# Nanobody mutations against adipose-secreted signaling protein

Target, adipose-secreted signaling protein from Pyroglyphidae: MSSNNVHHHENRVQFAEENDNLEHNSEIQIQISNELVANIHLGFLQINYKYEIKFSFESNEMIENQFDLNNSCTNDCHAQIIEIRSISKSKDDSNDNNNDNGDKLFEHQLTAHLFAFKEKFLKQTVSLLPLNPQSNKVLTFIFNARVLGKDKGTPLLKNGIQSIGYCPDDDDDEL

Starting nanobody, numbered sequentially along the chain: DVQLQASGGGSVQAGGSLRLSCVASQNILNFVAMGWYRQVPGSQRERVALIGSTKINIAGSVEGRFTISRDNAKNSIYLQMNNLKPEDSAVYYCRAFLTYGYWGQGTQVTVSS

Predicted complex (target, then binder):
């Protein structure tokens, strides 16, 4: 057990982090349409678990505090956006000698909660309404997942996803 | 194109009631949400009430006095306004949300003291 030679100074720990080659395949994939619709692919989840999902994307518009997080959602909505933070991407750090006008870029860091309530394909659509009445924009998130049933093993969660609860079925029906 | 027709405004004495109606040009189950906003001249429109598929939201300033409802068969939403106060006087607008928000024409509500 070589004591922690993995930890002595660093190298064995670095080998564990070298397995990070798989992390590129473990990232949440996001497609943005017209800056208003984000299609988010969560990979595999497990039935009856509740998840916290942290993800980010970029756009040219500030969205923090622009939308009502007390959300509108389609029927049977089991997803909710909990928090949005928008961070300006360094237009102050950019060289302003050149008039590059692409400096309106924001990184949006979001936290969502989602309950995996049915097996196989799960799609949950959450729409956020604008707080400013003069805005007509609705921000929509479409969460997609493959949900493993009971006894199908424990899925390997993508980076940014963690289980935050388990709500088992009440199956007291008398099959 | 989403078209919304609001009606039911008018003049009432303080303490009175009015019911606003808004008819949509399409099936209202297609909308993410619908609601009512109001505007006093010189101010921005403010949200009064929203109705989504599972949730209703009422502004605190009118909570307990105003109720929003819908009738899917008539593609309509309603705002029942009870115990009206002079500060409720405004133009009331219906709004519906899909990828974008859409406004109807306003209907005037005037509450005299």
């Amino acid at each position: 057990m070589s004591s922690n030679n993995v930890h002595h100074h660093e190298n064995r720990v670095q080998f564990a982090e070298e397995n990070d080659n798989l992390e590129h395949n473990s990232e949440i994939q996001i497609q943005i349409s017209n800056e208003l619709v984000a299609n988010i692919h969560l990979g595999f989840l497990q039935i009856n678990y509740k998840y916290e999902i942290k993800f980010s994307f970029e756009s040219n518009e500030m969205i923090e505090n622009q939308f009502d997080l007390n959300n509108s959602c389609t029927n049977d909505c089991h997803a909710q956006i909990i928090e949005i933070r928008s961070i300006s991407k360094s237009k102050d750090d950019s060289n302003d000698n050149n008039n590059d006008n692409g400096d309106k870029l924001f990184e949006h860091q979001l936290t969502a909660h989602l309950f995996a309530f049915k097996e196989k394909f799960l799609k949950q659509t959450v729409s956020l309404l604008p707080l400013n009445p003069q805005s007509n924009k609705v921000l929509t998130f479409i969460f997609n997942a493959r949900v493993l049933g009971k006894d199908k093993g424990t899925p390997l969660l993508k980076n940014g996803i963690q289980s935050i609860g388990y709500c088992p079925d009440d199956d007291d029906d008398e099959l | 194109d989403v078209q919304l027709q609001a009606s039911g405004g008018g003049s009432v004495q303080a303490g009175g009631s009015l019911r606003l109606s808004c008819v949509a040009s399409q099936n209202i189950l297609n909308f993410v949400a619908m609601g009512w906003y109001r505007q006093v001249p010189g101010s921005q429109r403010e949200r009064v009430a929203l109705i989504g598929s599972t949730k209703i939201n009422i502004a605190g300033s009118v909570e307990g006095r105003f109720t929003i409802s819908r009738d899917n068969a008539k593609n309509s939403i309603y705002l029942q306004m009870n115990n009206l106060k002079p500060e409720d006087s405004a133009v009331y607008y219906c709004r519906a949300f899909l990828t974008y928000g859409y406004w109807g024409q306003g209907t005037q509500v005037t509450v005299s003291s």

All structures and effects on binding here are computer predictions, not measurements.

## Thr99Asn

Problem: What does Thr99Asn do in the binder's CDR3 loop?

Solution: The modelled interface deteriorates sharply. Thr99 shares a backbone hydrogen bond with target Val138, whereas the Asn candidate cannot be placed reliably. Asparagine has the same backbone atoms, so its more polar side chain may be unsuitable here.

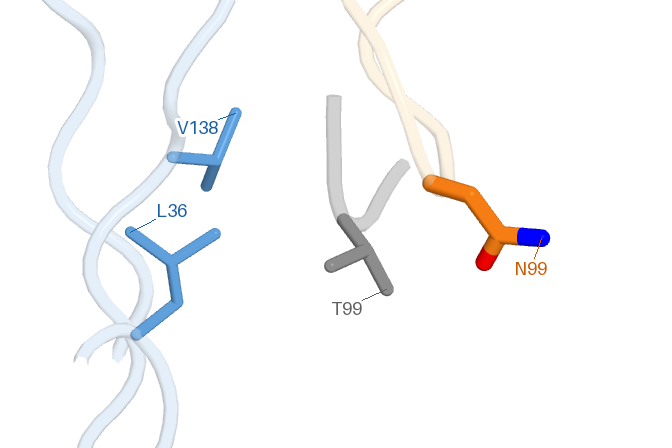
Thr99Asn overlaid on the earlier pose, with the old side chain gray, the new one orange, and target Leu36 and Val138 blue. The close-ups each come from a single predicted structure, whose polar contacts are dashed; the text follows the consensus of the predictions, so the two can differ.

## Ser53Gly/Arg95His

Problem: How does the binder fare with Ser53Gly/Arg95His, in CDR2 and CDR3?

Solution: Its modelled interface deteriorates greatly. Ser53 rests against target Asn75, and Arg95 hydrogen-bonds to target Asn136 and the backbone of Pro133 and Ser135. The candidate has no dependable placement. Histidine may lack arginine's reach, though either mutation could be responsible.

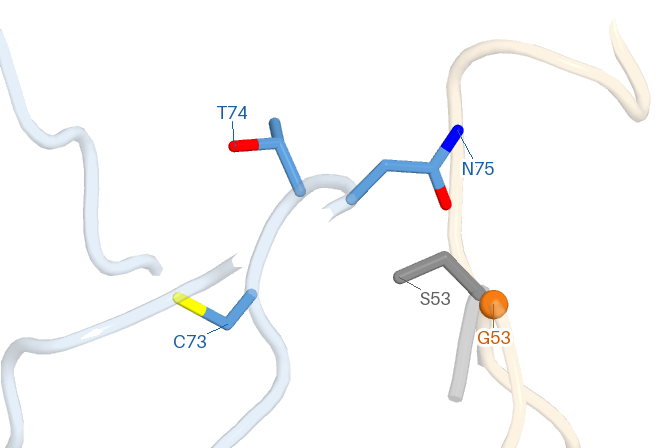
Ser53Gly overlaid on the earlier pose, beside target Cys73, Thr74 and Asn75.

## Ser53Arg/Gly101Asn

Problem: What follows when Ser53Arg/Gly101Asn enlarges two small binder residues?

Solution: The modelled interface deteriorates severely, leaving the docking uncertain. Beforehand, Ser53 touches target Asn75, and Gly101 in CDR3 pairs its backbone with target Asn136. Extra bulk could disturb either contact.

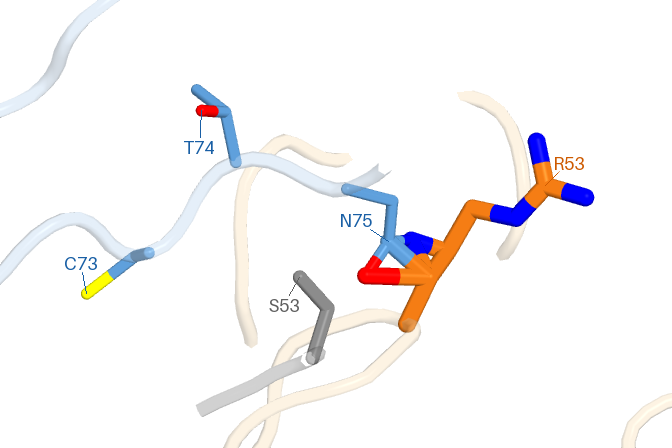
Ser53Arg near target Cys73, Thr74 and Asn75.

## Leu98Ser/Thr99Met

Problem: How does Leu98Ser/Thr99Met, at neighboring CDR3 positions, affect the design?

Solution: The modelled interface improves, making this the best design so far. Binder position 98 still grazes target Val138, and Met99 preserves the backbone bond to it. Binder Ser53 gains a hydrogen bond to the backbone of target Asn75. Methionine may suit the target's hydrophobic Leu36 and Val138, but neither mutation is tested alone.

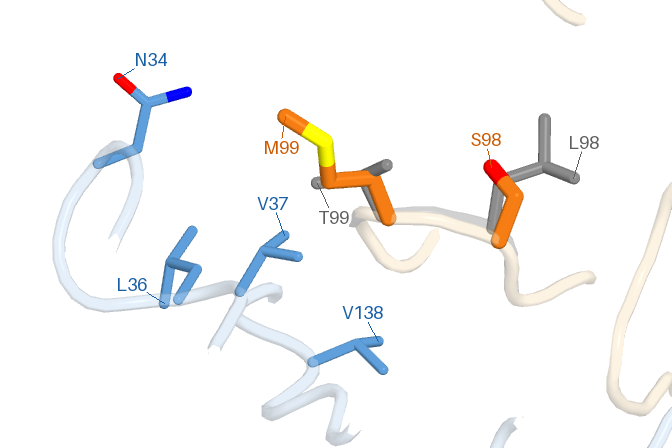
Leu98Ser/Thr99Met with target Asn34, Leu36, Val37 and Val138.

## Arg95Leu

Problem: What happens when Arg95Leu makes this CDR3 position hydrophobic?

Solution: The modelled interface deteriorates steeply, and no trustworthy pose emerges. Arg95 donates a hydrogen bond to the backbone of target Ser135. Leucine's side chain cannot, which plausibly explains the loss.

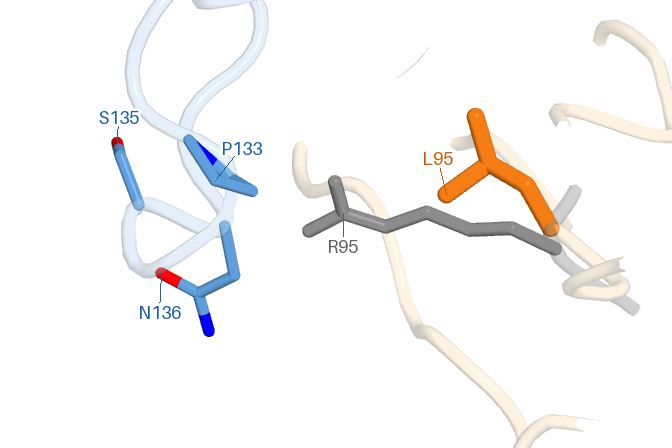
Arg95Leu beside target Pro133, Ser135 and Asn136.

## Val32Pro/Met99Glu

Problem: What comes of Val32Pro/Met99Glu, in CDR1 and CDR3?

Solution: The modelled interface deteriorates greatly. Pro32 retains valine's contacts with target Thr74 and Ser127, but Glu99 loses the backbone bond to target Val138 and merely brushes it. Gains elsewhere, including binder Gln44 against target Gln134, do not compensate. A charge may fit poorly at 99, although proline's rigidity could also matter.

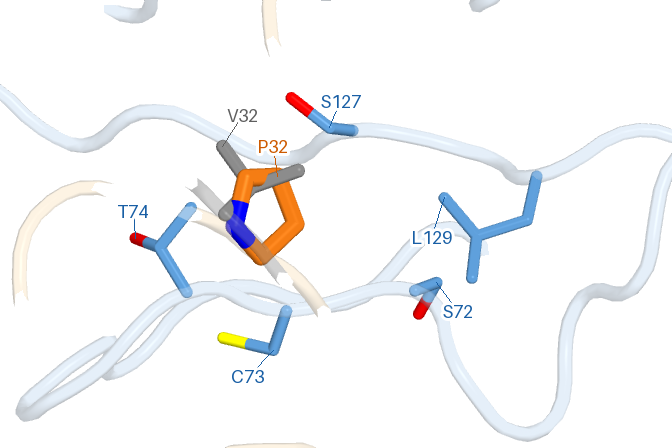
Val32Pro with target Thr74, Ser127 and their neighbors.

## Leu50Ile/Gly101Leu

Problem: How does the binder respond to Leu50Ile/Gly101Leu?

Solution: The modelled interface deteriorates sharply, with no reliable docking. Leu50 in CDR2 only skims target Leu129, while Gly101 bonds to the backbone of target Asn136. Leucine may crowd that pairing, but the two effects cannot be separated.

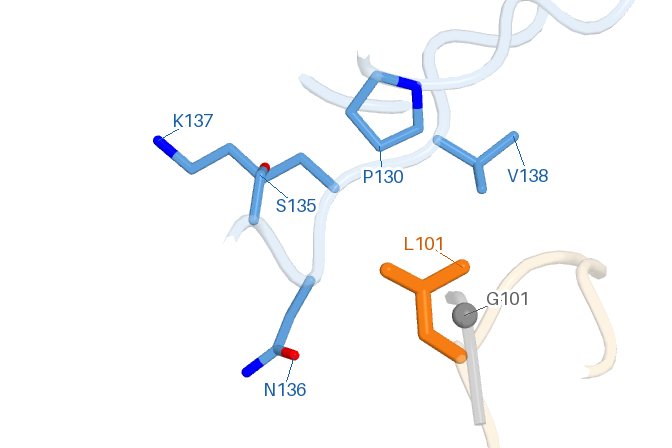
Gly101Leu near target Pro130 and Ser135 through Val138.

## Ser98Val

Problem: What is the effect of Ser98Val in CDR3?

Solution: A large deterioration of the modelled interface follows, and the binder's placement becomes uncertain. Ser98 scarcely meets target Val138, so the contacts do not explain this. Valine's branching close to the backbone might alter the loop's shape.

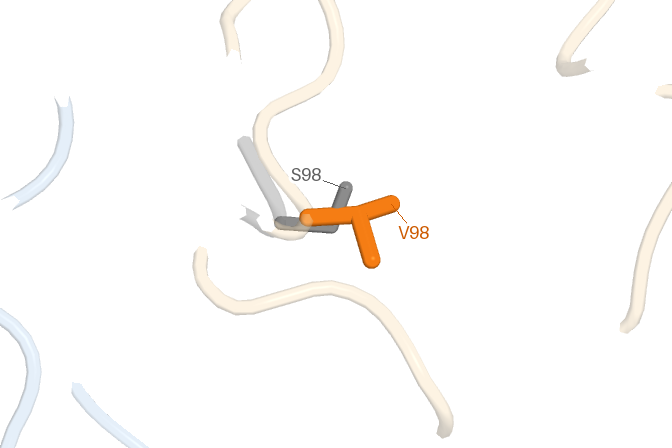
Ser98Val, with no target residue near enough to draw.

## Ser53Phe/Phe97Trp

Problem: What does the added aromatic bulk of Ser53Phe/Phe97Trp do?

Solution: The modelled interface deteriorates severely. Phe53 still lies against target Thr74 and Asn75 but loses serine's hydrogen bond to the latter's backbone. In CDR3, Trp97 keeps phenylalanine's contacts with target Leu129, Pro130 and Val138 and adds Asn136. The lost bond or an awkward ring fit may outweigh the extra contact.

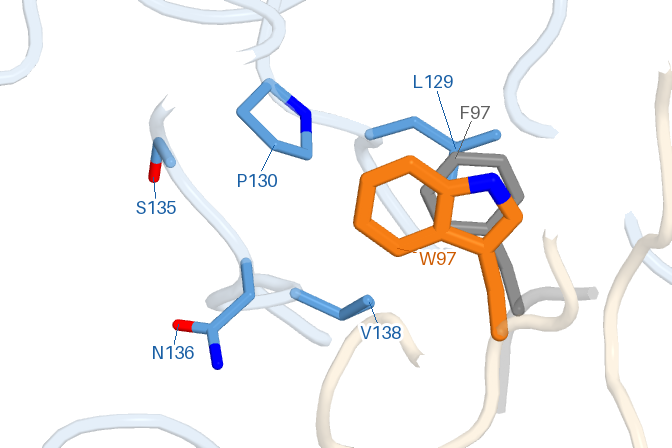
Phe97Trp among target Leu129, Pro130, Ser135, Asn136 and Val138.

## Gly101Lys

Problem: How does the single CDR3 mutation Gly101Lys fare?

Solution: The modelled interface deteriorates greatly. Glycine's backbone pairing with target Asn136 gives way to an unresolved pose. Together with the Asn and Leu candidates, this suggests limited room at binder position 101.

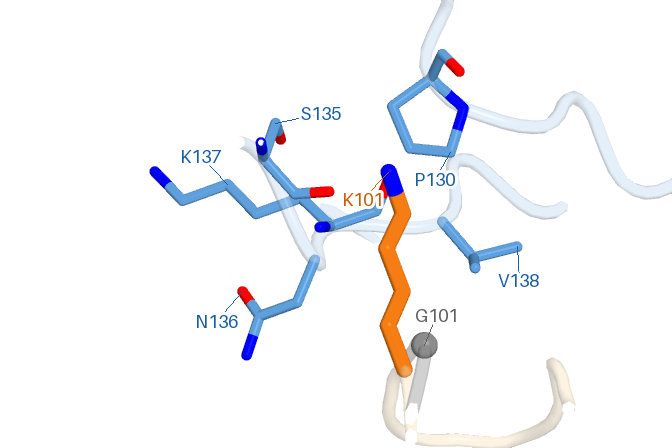
Gly101Lys overlaid on the earlier pose, near target Pro130 and Ser135 through Val138.

## Ala33Gly/Leu50Arg

Problem: What results from Ala33Gly/Leu50Arg, in CDR1 and CDR2?

Solution: The modelled interface deteriorates steeply, without a credible pose. Both original residues lightly touch target Leu129. Removing a methyl group or adding a charge beside that hydrophobic side chain could each be costly.

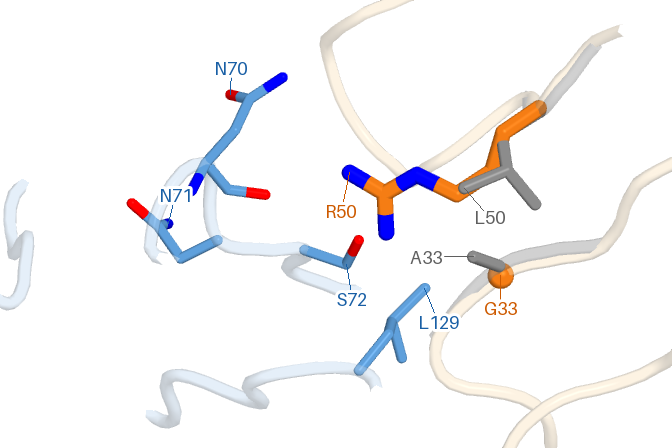
Ala33Gly/Leu50Arg overlaid on the earlier pose, with target Asn70, Asn71, Ser72 and Leu129.

## Gly101Ala

Problem: What happens when Gly101Ala adds a methyl group to CDR3?

Solution: The modelled interface improves, and this candidate becomes the best design so far. Ala101 keeps the backbone bond with target Asn136 and now also nestles against it. Binder Arg95 gains a bond to the backbone of target Pro133, while binder Ser53 loses its bond to target Asn75. A methyl apparently fits where longer side chains do not.

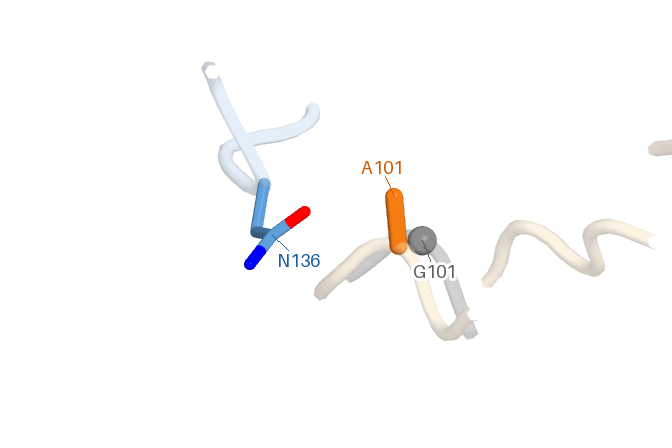
Gly101Ala beside target Asn136.

## Arg95Ser/Ser98Lys

Problem: What does moving a positive charge along CDR3 with Arg95Ser/Ser98Lys do?

Solution: The modelled interface deteriorates, and the pose shifts. Arg95 bonds to target Pro133, Ser135 and Asn136, whereas Ser95 makes no lasting contact, probably because it is too short. Lys98, like serine, only grazes target Val138.

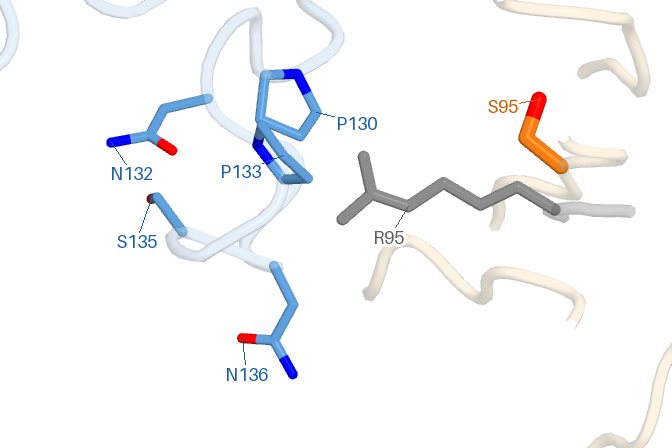
Arg95Ser with target Pro133, Ser135, Asn136 and nearby residues.

## Arg95Lys

Problem: How does Arg95Lys, which preserves the binder's charge, compare?

Solution: The modelled interface deteriorates sharply. Lys95 still bonds to target Ser135 and Asn136 but misses the backbone of Pro133. In the binder's framework, Arg47 loses its salt bridge to target Asp68, and Trp103 its contact with target Pro133. Charge alone seems insufficient: arginine's broad guanidinium group can span several acceptors.

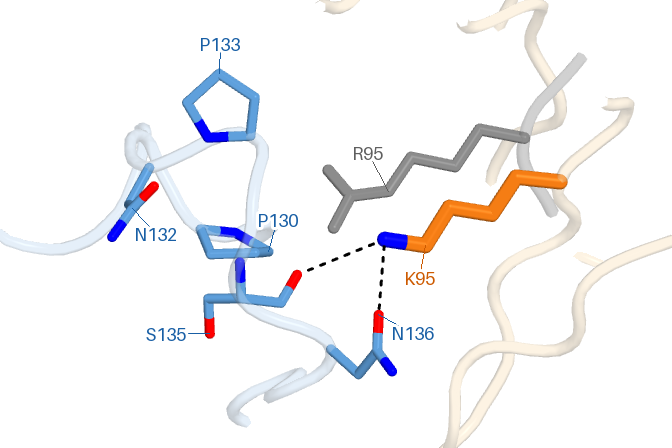
Arg95Lys near target Pro133, Ser135 and Asn136.

## Arg95Phe

Problem: What follows when Arg95Phe puts a ring at this CDR3 position?

Solution: The modelled interface deteriorates greatly. Phe95 leans on target Leu129 and supplies none of arginine's hydrogen bonds, the likely cause. The binder shifts, taking its Val32 off target Ser127 and its Leu50 off target Leu129.

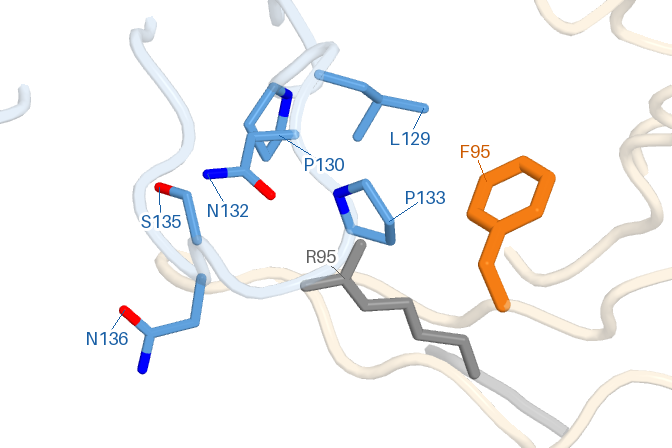
Arg95Phe with target Leu129, Pro133, Ser135 and Asn136.

## Ser53Lys/Thr54Ser

Problem: How does Ser53Lys/Thr54Ser in CDR2 change the design?

Solution: The modelled interface improves, and both mutations are kept. Lys53 trades serine's bond to the backbone of target Thr74 for a glancing contact with Cys73. Ser54 gives up threonine's light touch on target Thr74 and Cys77.

The benefit may be indirect: binder Lys55 now meets target Cys73, while binder Arg45 contacts target Pro133 and binder Trp103 bonds to that proline's backbone. Some contacts disappear, including those of binder Arg95 with target Asn136 and binder Phe97 with target Pro130. Neither mutation can be credited individually.

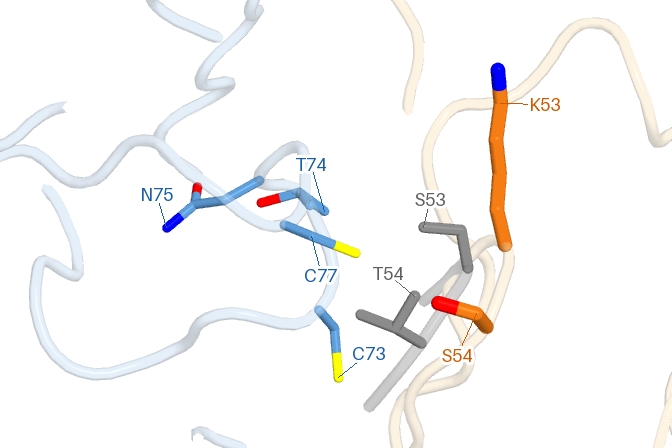
Ser53Lys/Thr54Ser beside target Cys73, Thr74, Asn75 and Cys77.

## What this target wants from a binder

The best design overall carries Ser53Lys/Thr54Ser/Leu98Ser/Thr99Met/Gly101Ala. Its modelled interface improves greatly on the starting one and is predicted with confidence.

Final sequence: DVQLQASGGGSVQAGGSLRLSCVASQNILNFVAMGWYRQVPGSQRERVALIGKSKINIAGSVEGRFTISRDNAKNSIYLQMNNLKPEDSAVYYCRAFSMYAYWGQGTQVTVSS

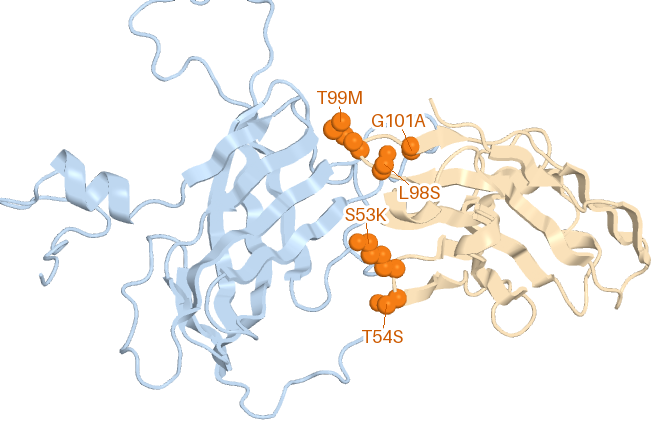
The final complex, with the target pale blue, the binder pale orange and mutated side chains as orange spheres.

The predictions favor a CDR3 that pairs its backbone with target Val138 and Asn136 through binder positions 99 and 101. They prefer alanine at 101, and methionine at 99 alongside serine at 98. Binder Arg95 holds the target backbone at Pro133 and Ser135, and every candidate replacing it fares worse.

Hydrophobic contacts surround these bonds: binder Phe97 covers target Leu129 and Val138, binder Met99 and Tyr100 meet target Leu36, and binder Leu50 touches target Cys73 and Leu129. The framework contributes too, with Arg47 pairing with target Asp68, and its Arg45 and Trp103 resting on target Pro133.

The predictions argue against long side chains at binder position 101, asparagine at 99 and valine at 98. Glutamate at 99, arginine at 50 and added aromatic bulk at 53 or 97 also look unfavorable, though that evidence comes only from paired mutations.